# Editing an antibody against an allene oxide cyclase barrel-like protein

The starting design is an antibody Fv that meets its target on two fronts. Heavy-chain Phe55, Phe56 and Phe57, in CDR-H2, cover a patch around the target's strand residue Phe21 and helical Arg76 and Phe80. CDR-H3 and the light chain gather around the target's loop from Glu111 to Asp117. The target is an allene oxide cyclase barrel-like domain-containing protein from *Mycolicibacterium phocaicum*, possibly just one domain of it.

Target: MSTTPGRPAWTSGLPGPGDQFIFSGDVFDRQGGTKLGRTAGQCTTLSGNATSGDVSCTETFILDGGQISVQTLADRAAVFSKGETVPMSIVGGSGKYSKARGDGTVQVPPEVPNQTDANFVLNVLTN

Starting design: VH: EVQLVESGGGLVRPGRSLRLSCTVSGFTFRNSFMSWVRQAPGKGLEWISFIRNAFFFGTKEYAASVKGRFTISRDDSKNIAYLQMNSLKTEDTAVYYCTRLSPLRGSSGSTQAMDVWGQGTTVTVSS VL: DIQMTQSPSSLSASVGDRVTITCRTSQDIYSYLAWYQQKPGKAPKLLIFDADNLHTGVPSRFSGSGSGTVFTLTISSLQPEDFAAYYCQQLYRKRLTFGQGTRLEIK

A model of the two together, with the target as the first chain:
């Protein structure tokens, strides 16, 4: 599953401990593909400074038939500077995804200018 | 009101340096991506550089024509973006525009566009 | 870098005409394309983003279409104030690029 979430802005803005980056956008099966739904979430800076630190991110995907929620704790530079692929957890869902669990990855592509584009791979287990 | 005001243009000899400033008001500068675009006399627009916000570690991108000679930077405490132009050549003669590169939400997903422009500052490089 | 080629490079048209400007790209940019208008002696202004979305305050006679490698800007009924240069820009790859521009003159 790949997404192209889009969002402006930020209400508070500084990337220090406690600061948030709030985002929303559409979900597509691949870049330029079929829209699967929409998404929104947040990243909160937990530690570090202008060049280092950790972020905690949560995101919920609103899909046909239900929702899937994910979270990660990651190195901010790995995600938002170096474009590395980082792991994330599927922490639950609703509707047809009510028993969702599993894992996945997220990568913010370094080659695009967009603030909010990301590629997700979600390995969803439903019983 | 949203304003971008460029300054620092002038007449300079080849091989010399010049620093342009872009003073920003009317929006939260520290959350924005900023860009420079130039236009040589009678010619089209040429993108020069952009700089991301501190959440993205202030990462920078450059056009091939200026990479290694020009440096974009920002001072979020003063709401100023800069373009340091070194080793200037006669072909660098242009009007230089500061612009805001904003995330926008379209019908097919997220994108970016240069939604605010300054009035430009003229740089003339000649013997 | 992604090459952006506009056609025509210039044209003359009469008030009330329908005008179409084409932007072709050297590779697929999906819908990551913007159009700008620049009047003589002025800074550019954003007209259209995401290929077909009008920016706030832009008259409805302007429209955009296309995806992939071919995009068009259409002015449905040309007005005297539309005399300007028009530029497309890709925002798909980090080295942003503009088309060479189209100069529109009103007869």
């Amino acid at each position: 599953m790949s997404t192209t979430p889009g969002r402006p802005a930020w209400t508070s803005g500084l990337p220090g401990p406690g600061d948030q980056f709030i985002f929303s956008g559409d979900v597509f099966d691949r870049q330029g593909g079929t829209k699967l739904g929409r998404t929104a979430g947040q990243c909160t800076t937990l530690s570090g400074n202008a060049t280092s630190g950790d972020v905690s991110c949560t995101e919920t995907f609103i899909l046909d038939g239900g929702q899937i929620s994910v979270q990660t704790l990651a190195d901010r530079a790995a995600v938002f500077s170096k474009g590395e692929t980082v792991p994330m957890s599927i922490v639950g869902g609703s509707g047809k995804y009510s028993k969702a669990r599993g894992d996945g990855t997220v990568q913010v592509p370094p080659e695009v200018p967009n603030q909010t584009d990301a590629n997700f791979v979600l390995n969803v287990l439903t019983n | 009101e949203v304003q971008l005001v460029e300054s620092g243009g002038g007449l300079v000899r080849p091989g010399r340096s010049l620093r342009l400033s872009c003073t920003v008001s009317g929006f939260t500068f520290r959350n924005s991506f900023m860009s420079w675009v130039r236009q040589a006399p009678g010619k089209g627009l040429e993108w020069i550089s952009f700089i991301r916000n501190a959440f993205f570690f202030g990462t920078k991108e450059y056009a091939a024509s200026v990479k290694g000679r020009f440096t974009i930077s920002r001072d979020d405490s003063k709401n100023i973006a800069y373009l340091q132009m070194n080793s200037l050549k006669t072909e660098d003669t242009a009007v230089y525009y500061c612009t805001r590169l904003s995330p926008l939400r379209g019908s097919s997903g997220s994108t970016q566009a240069m939604d605010v422009w300054g009035q430009g500052t003229t740089v003339t490089v000649s013997s | 870098d992604i090459q952006m080629t506009q056609s025509p490079s210039s044209l003359s048209a009469s008030v009330g005409d329908r005008v179409t400007i084409t932007c072709r790209t050297s590779q697929d940019i999906y819908s990551y394309l913007a159009w700008y208008q620049q009047k003589p002696g002025k800074a550019p202004k954003l007209l259209i983003f995401d290929a077909d979305n009008l920016h706030t305050g832009v008259p409805s006679r302007f429209s955009g279409s296309g995806s992939g490698t071919v995009f068009t800007l259409t002015i449905s009924s040309l007005q005297p104030e539309d005399f300007a240069a028009y530029y497309c820009q890709q925002l798909y790859r980090k080295r942003l690029t503009f088309g060479q521009g189209t100069r529109l003159e009103i007869k």

All structures and binding effects here come from a prediction model, and none from laboratory measurement. Numbering is sequential along each chain.

## Light-chain Tyr92Phe

Q: Tyr92, in CDR-L3, grazes target Gln31 and Glu111 through Pro113. What happens without its hydroxyl?

A: The candidate ranks about level with the starting design, which remains the working design. Its placement is uncertain, so this says little about the hydroxyl's role.

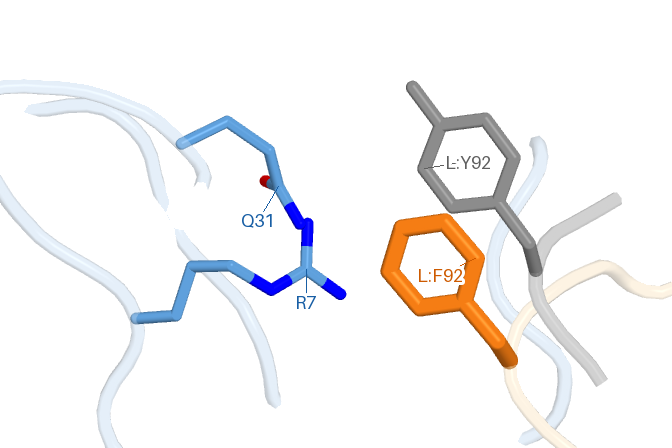
Light-chain Tyr92Phe near target Arg7 and Gln31, with the old side chain gray, the new one orange and target residues blue. Here and below, any dashes link polar atoms that lie close in one sampled model; only those that persist from model to model count as bonds in the text.

## Heavy-chain Phe50Lys + Thr111Val, light-chain Tyr32Gly

Q: Phe50 rests on target Pro113, Thr111 brushes target Asn114, and Tyr32 hydrogen-bonds to target Gln31 and Asp117. How does replacing all three fare?

A: It brings a predicted loss and is dropped. No reliable pose emerges. Removing two contacting rings may be the cost, but no edit can be singled out.

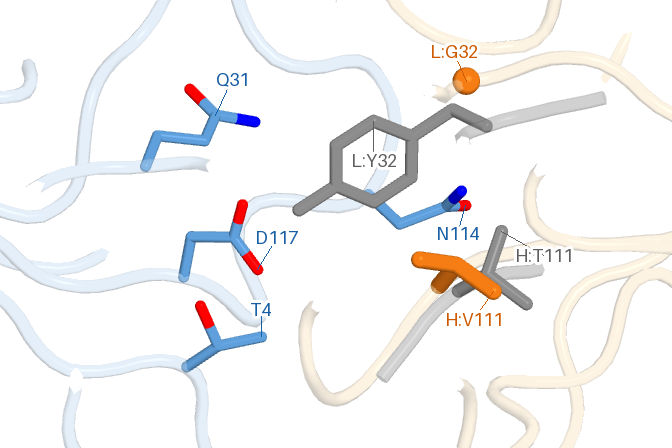
Light-chain Tyr32Gly and heavy-chain Thr111Val with target Gln31, Asn114 and Asp117.

## Heavy-chain Phe56His, light-chain Lys94Arg

Q: Phe56 lies against target Phe21, Phe80 and Gln115, while Lys94 meets target Glu111 and forms a backbone hydrogen bond with it. What do related side chains do?

A: The ranking hardly moves, and the working design stays. Both new residues keep those contacts, probably because histidine is still a flat ring and arginine is still long and positive.

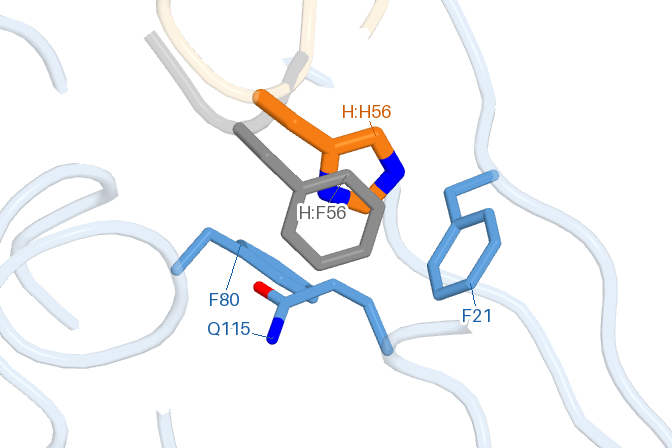
Heavy-chain Phe56His with target Phe21, Phe80 and Gln115.

## Heavy-chain Gln112Leu

Q: Gln112, in CDR-H3, sits against target Pro113 and Asn114 and hydrogen-bonds to the latter's backbone. How does a nonpolar replacement do?

A: It scores above the working design and is carried forward. Leucine keeps both neighbors but gives up the hydrogen bond, and some CDR-H3 contacts with the target's N-terminal stretch disappear. Hydrophobic cover for the proline ring seems to be worth more.

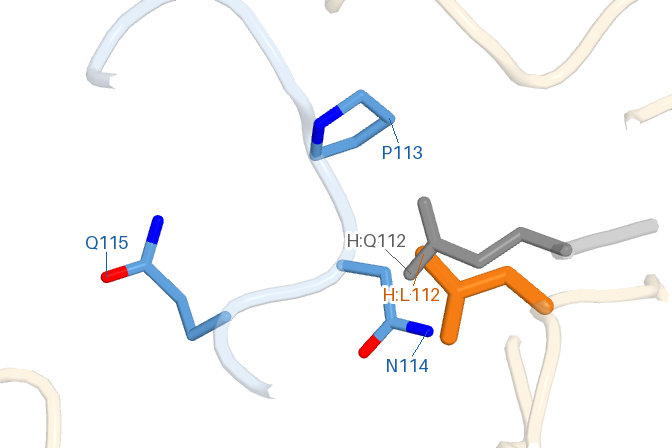
Heavy-chain Gln112Leu with target Pro113, Asn114 and Gln115.

## Heavy-chain Ala54Arg + Gly109Asp, light-chain Tyr32Leu

Q: Ala54 touches target Pro15, and its backbone bonds to target Arg76. Gly109 skims target Ser24 and Gly25, and Tyr32 hydrogen-bonds to target Asp117. What follows from these edits?

A: A large predicted loss rules the candidate out, and the model cannot place it with confidence. Arginine may crowd or repel target Arg76, and leucine's side chain cannot hydrogen-bond to target Asp117, though neither effect is isolated.

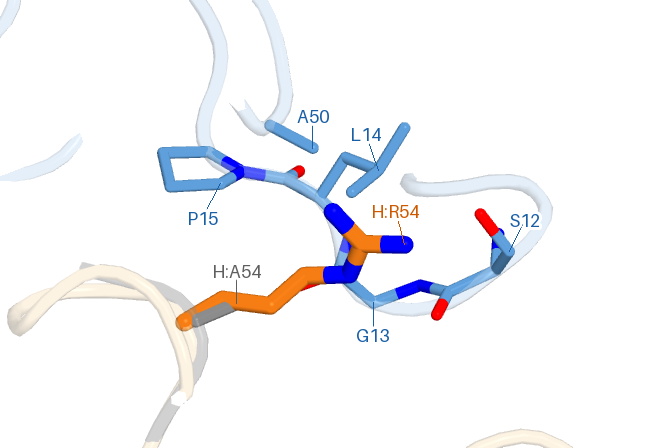
Heavy-chain Ala54Arg, laid onto the earlier design's pose, near target Ser12 through Pro15 and Ala50.

## Heavy-chain Phe57Leu, light-chain Leu91Phe

Q: Phe57 spans target Ala50, Thr51, Arg76, Ala77 and Ser81, while Leu91 just reaches target Pro113. What if one shrinks and the other grows?

A: The pair ranks far higher and joins the working design. Leu57 keeps target Thr51, Arg76 and Ala77, Phe91 remains marginal, and heavy-chain Phe55 picks up target Gln20. A smaller side chain may let CDR-H2 settle better against the helix, but either edit could be responsible.

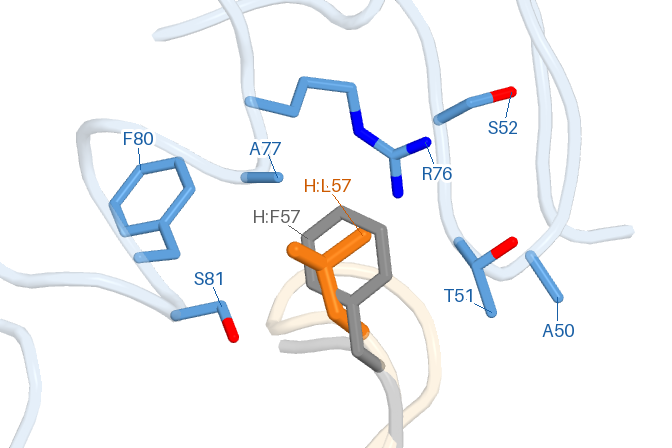
Heavy-chain Phe57Leu with target Thr51, Arg76, Ala77 and Ser81.

## Heavy-chain Phe55Leu, light-chain Arg93Tyr

Q: Phe55 nestles among target Asp19, Gln20, Phe21, Cys43 and Phe80, and Arg93 lies along target Glu111. How do leucine and tyrosine compare?

A: They score far below the working design and are discarded. Leu55 retains only target Phe21, and the backbone bonds from heavy-chain positions 54 and 55 to target Arg76 vanish. Tyr93 still meets target Glu111, without the complementary charge. An underfilled pocket is a likely cause, though the lost charge may contribute.

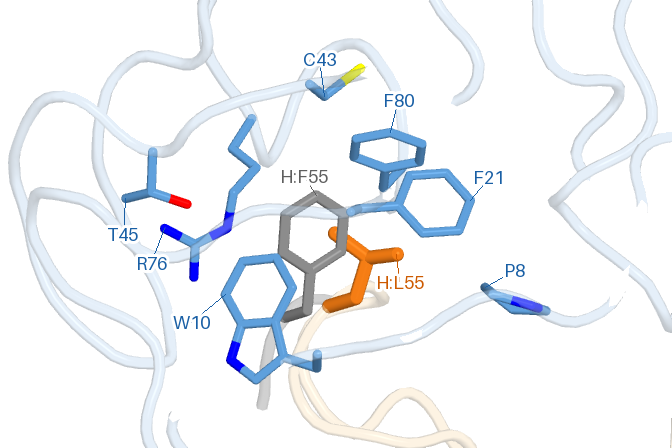
Heavy-chain Phe55Leu with target Phe21, Cys43, Arg76 and Phe80.

## Heavy-chain Gly109Trp, light-chain Leu96Phe

Q: Gly109 has no lasting target contact, and Leu96 leans on target Pro113. What do larger, aromatic residues bring?

A: The predicted loss is large, so neither is kept. Trp109 reaches target Thr4, Phe28 and Gly32, and Phe96 still meets target Pro113. However, heavy-chain Phe50 loses that proline, and light-chain Lys94 loses its backbone bond to target Glu111. The added bulk may displace contacts more useful than those it creates.

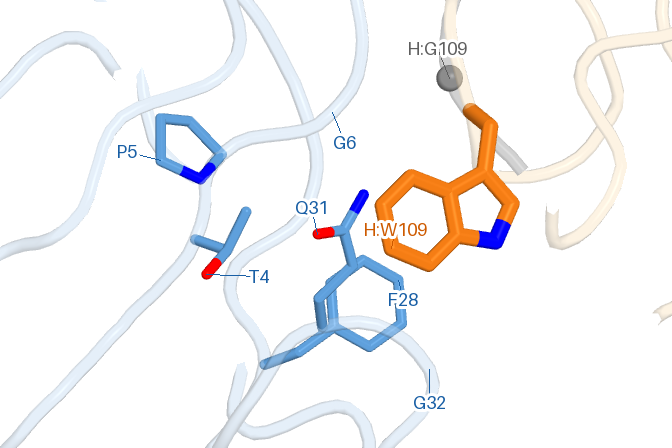
Heavy-chain Gly109Trp with target Thr4, Phe28 and Gly32.

## Heavy-chain Arg105Met, light-chain Phe91Pro

Q: Arg105 now only grazes target Arg7 and Ser24 through Asp26, and Phe91 sits at the edge of target Pro113. How do these substitutions rank?

A: They rank lower and are set aside. Met105 brushes target Ser24, and Pro91 still skims the target's proline. These faint contacts explain little, although proline might distort CDR-L3.

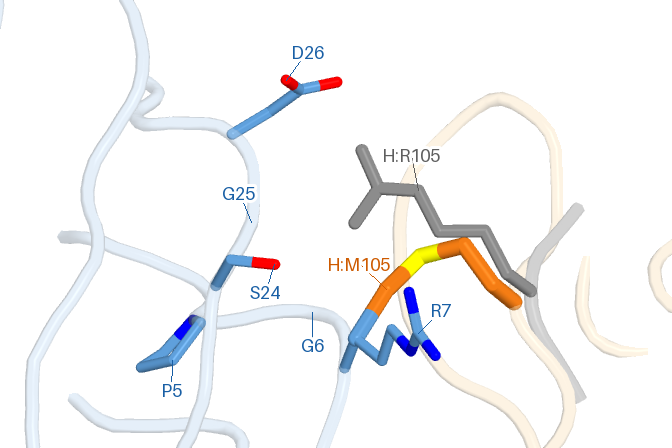
Heavy-chain Arg105Met near target Arg7, Ser24, Gly25 and Asp26.

## Heavy-chain Arg52Asn + Ser108Asn, light-chain Lys94Leu

Q: Arg52 hydrogen-bonds to the backbone of target Pro113 and rests against target Gln115. Ser108 brushes target Asp26 and Phe28, and Lys94 touches target Pro113 while bonding backbone to backbone with target Glu111. What is the combined effect?

A: The candidate scores far below the working design, which stands. With no dependable pose, the cause is open, but two long, positive side chains have gone from around one target loop.

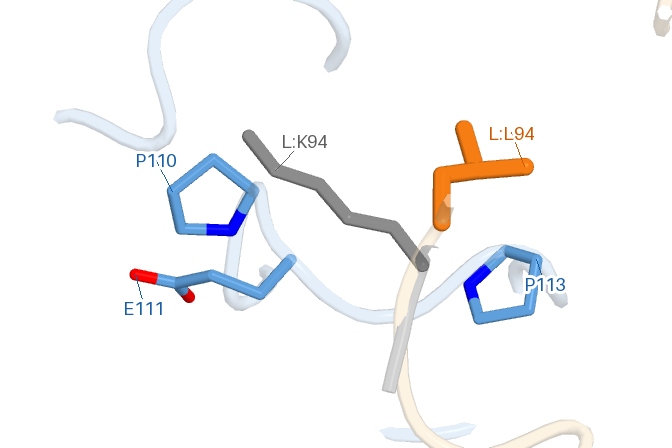
Light-chain Lys94Leu with target Pro110, Glu111 and Pro113.

## Heavy-chain Arg52Lys, light-chain Tyr32Arg

Q: Arg52 bonds to the backbone of target Pro113, and Tyr32 to target Asp117. How do lysine and arginine serve?

A: There is essentially no predicted change, and the pair is not adopted. Lys52 preserves the backbone bond but leaves target Gln115, which heavy-chain Phe33 now touches. Arg32 forms a salt bridge with target Asp117. Both may be adequate substitutes, or their effects may cancel.

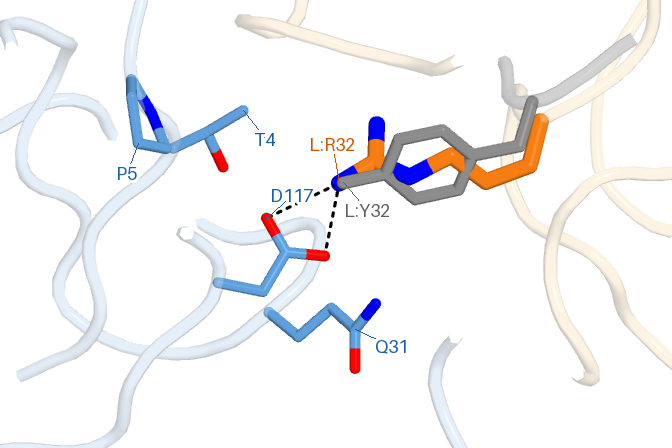
Light-chain Tyr32Arg with target Gln31 and Asp117.

## Heavy-chain Arg52Thr

Q: Arg52 reaches target Gln115 and the backbone of target Pro113. What does a short, branched residue do here?

A: This single edit produces a large predicted loss and is rejected. The pose becomes uncertain. Threonine can donate a hydrogen bond, but probably cannot span the distance that arginine and lysine do.

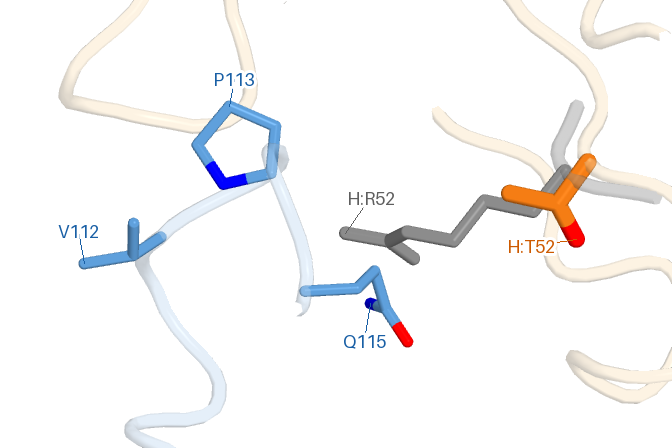
Heavy-chain Arg52Thr with target Val112, Pro113 and Gln115.

## Heavy-chain Arg52Ser

Q: With Arg52 still linking to target Pro113 and Gln115, how does unbranched serine compare?

A: It ranks far lower, again without a trustworthy pose, so arginine stays. Branching therefore seems an unlikely explanation for threonine's result. Length, positive charge or both appear to matter.

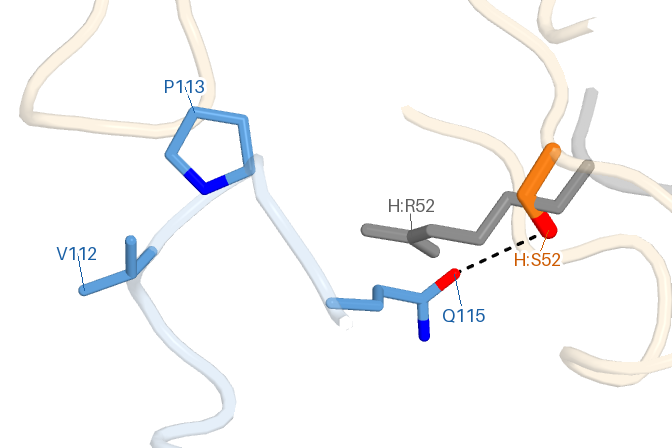
Heavy-chain Arg52Ser with target Val112, Pro113 and Gln115.

## Heavy-chain Arg105Ser

Q: Arg105 lies loosely beside target Arg7 and Ser24 through Asp26. What does serine do at this position?

A: It yields a predicted gain and enters the working design. Ser105 only brushes target Ala9, so contacts do not explain the result. The arginine had already lost its starting salt bridge to target Asp26, and removing an unpaired charge near target Arg7 may help. Methionine also removed that charge, but came with light-chain Phe91Pro, which may have masked a benefit.

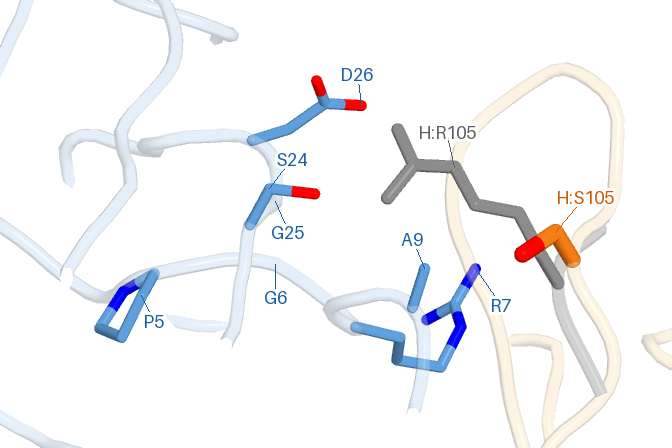
Heavy-chain Arg105Ser near target Arg7, Ala9 and Asp26.

## Heavy-chain Asn53Ile, light-chain Tyr32Arg + Asp52Ser

Q: Neither Asn53 nor Asp52 holds a consistent target contact, while Tyr32 now hydrogen-bonds to target Arg7 and Asp117. How does this combination fare?

A: It ranks higher, and all three edits are kept. Ile53 grazes target Thr11 and Phe21, Arg32 forms a salt bridge with target Asp117, and light-chain Ser52 stays clear of the target. Heavy-chain Arg52 adds a bond to the backbone of target Val112, and light-chain Tyr92 settles against target Gln31. The salt bridge may help, but it also appeared in a level candidate, so the credit cannot be assigned.

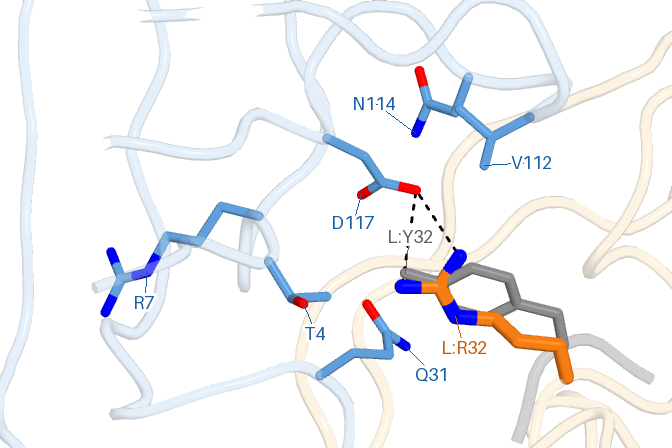
Light-chain Tyr32Arg with target Arg7, Gln31 and Asp117.

## The resulting design

The best design overall carries heavy-chain Asn53Ile + Phe57Leu + Arg105Ser + Gln112Leu and light-chain Tyr32Arg + Asp52Ser + Leu91Phe. It ranks far higher than the start, with a confidently predicted interface.

Final design: VH: EVQLVESGGGLVRPGRSLRLSCTVSGFTFRNSFMSWVRQAPGKGLEWISFIRIAFFLGTKEYAASVKGRFTISRDDSKNIAYLQMNSLKTEDTAVYYCTRLSPLSGSSGSTLAMDVWGQGTTVTVSS VL: DIQMTQSPSSLSASVGDRVTITCRTSQDIYSRLAWYQQKPGKAPKLLIFDASNLHTGVPSRFSGSGSGTVFTLTISSLQPEDFAAYYCQQFYRKRLTFGQGTRLEIK

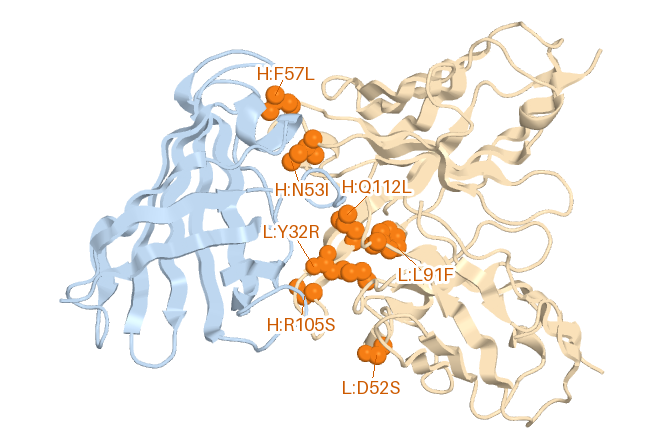
The final complex, with the target pale blue, the binder pale orange and side chains that differ from the start as orange spheres.

## What this target wants from a binder

At the patch around target Phe21, Arg76 and Phe80, the predictions favor phenylalanine at heavy-chain 55, a flat ring at 56 and leucine at 57, with the backbone of 54 and 55 bonding to target Arg76.

Around target Pro113, they favor hydrophobic cover from heavy-chain Phe50 and Leu112 and light-chain Leu96, plus a long, positive donor at heavy-chain 52. Long, positive residues at light-chain 93 and 94 suit target Glu111, and tyrosine or arginine at light-chain 32 engages target Asp117. At the margin, serine is preferred to arginine at heavy-chain 105.

The clearest thing to avoid is a short side chain at heavy-chain 52. On weaker evidence from combined edits, the predictions also disfavor shrinking heavy-chain Phe55, putting arginine at heavy-chain 54, adding bulk at heavy-chain 109 and light-chain 96, and removing the hydrogen-bond donor at light-chain 32.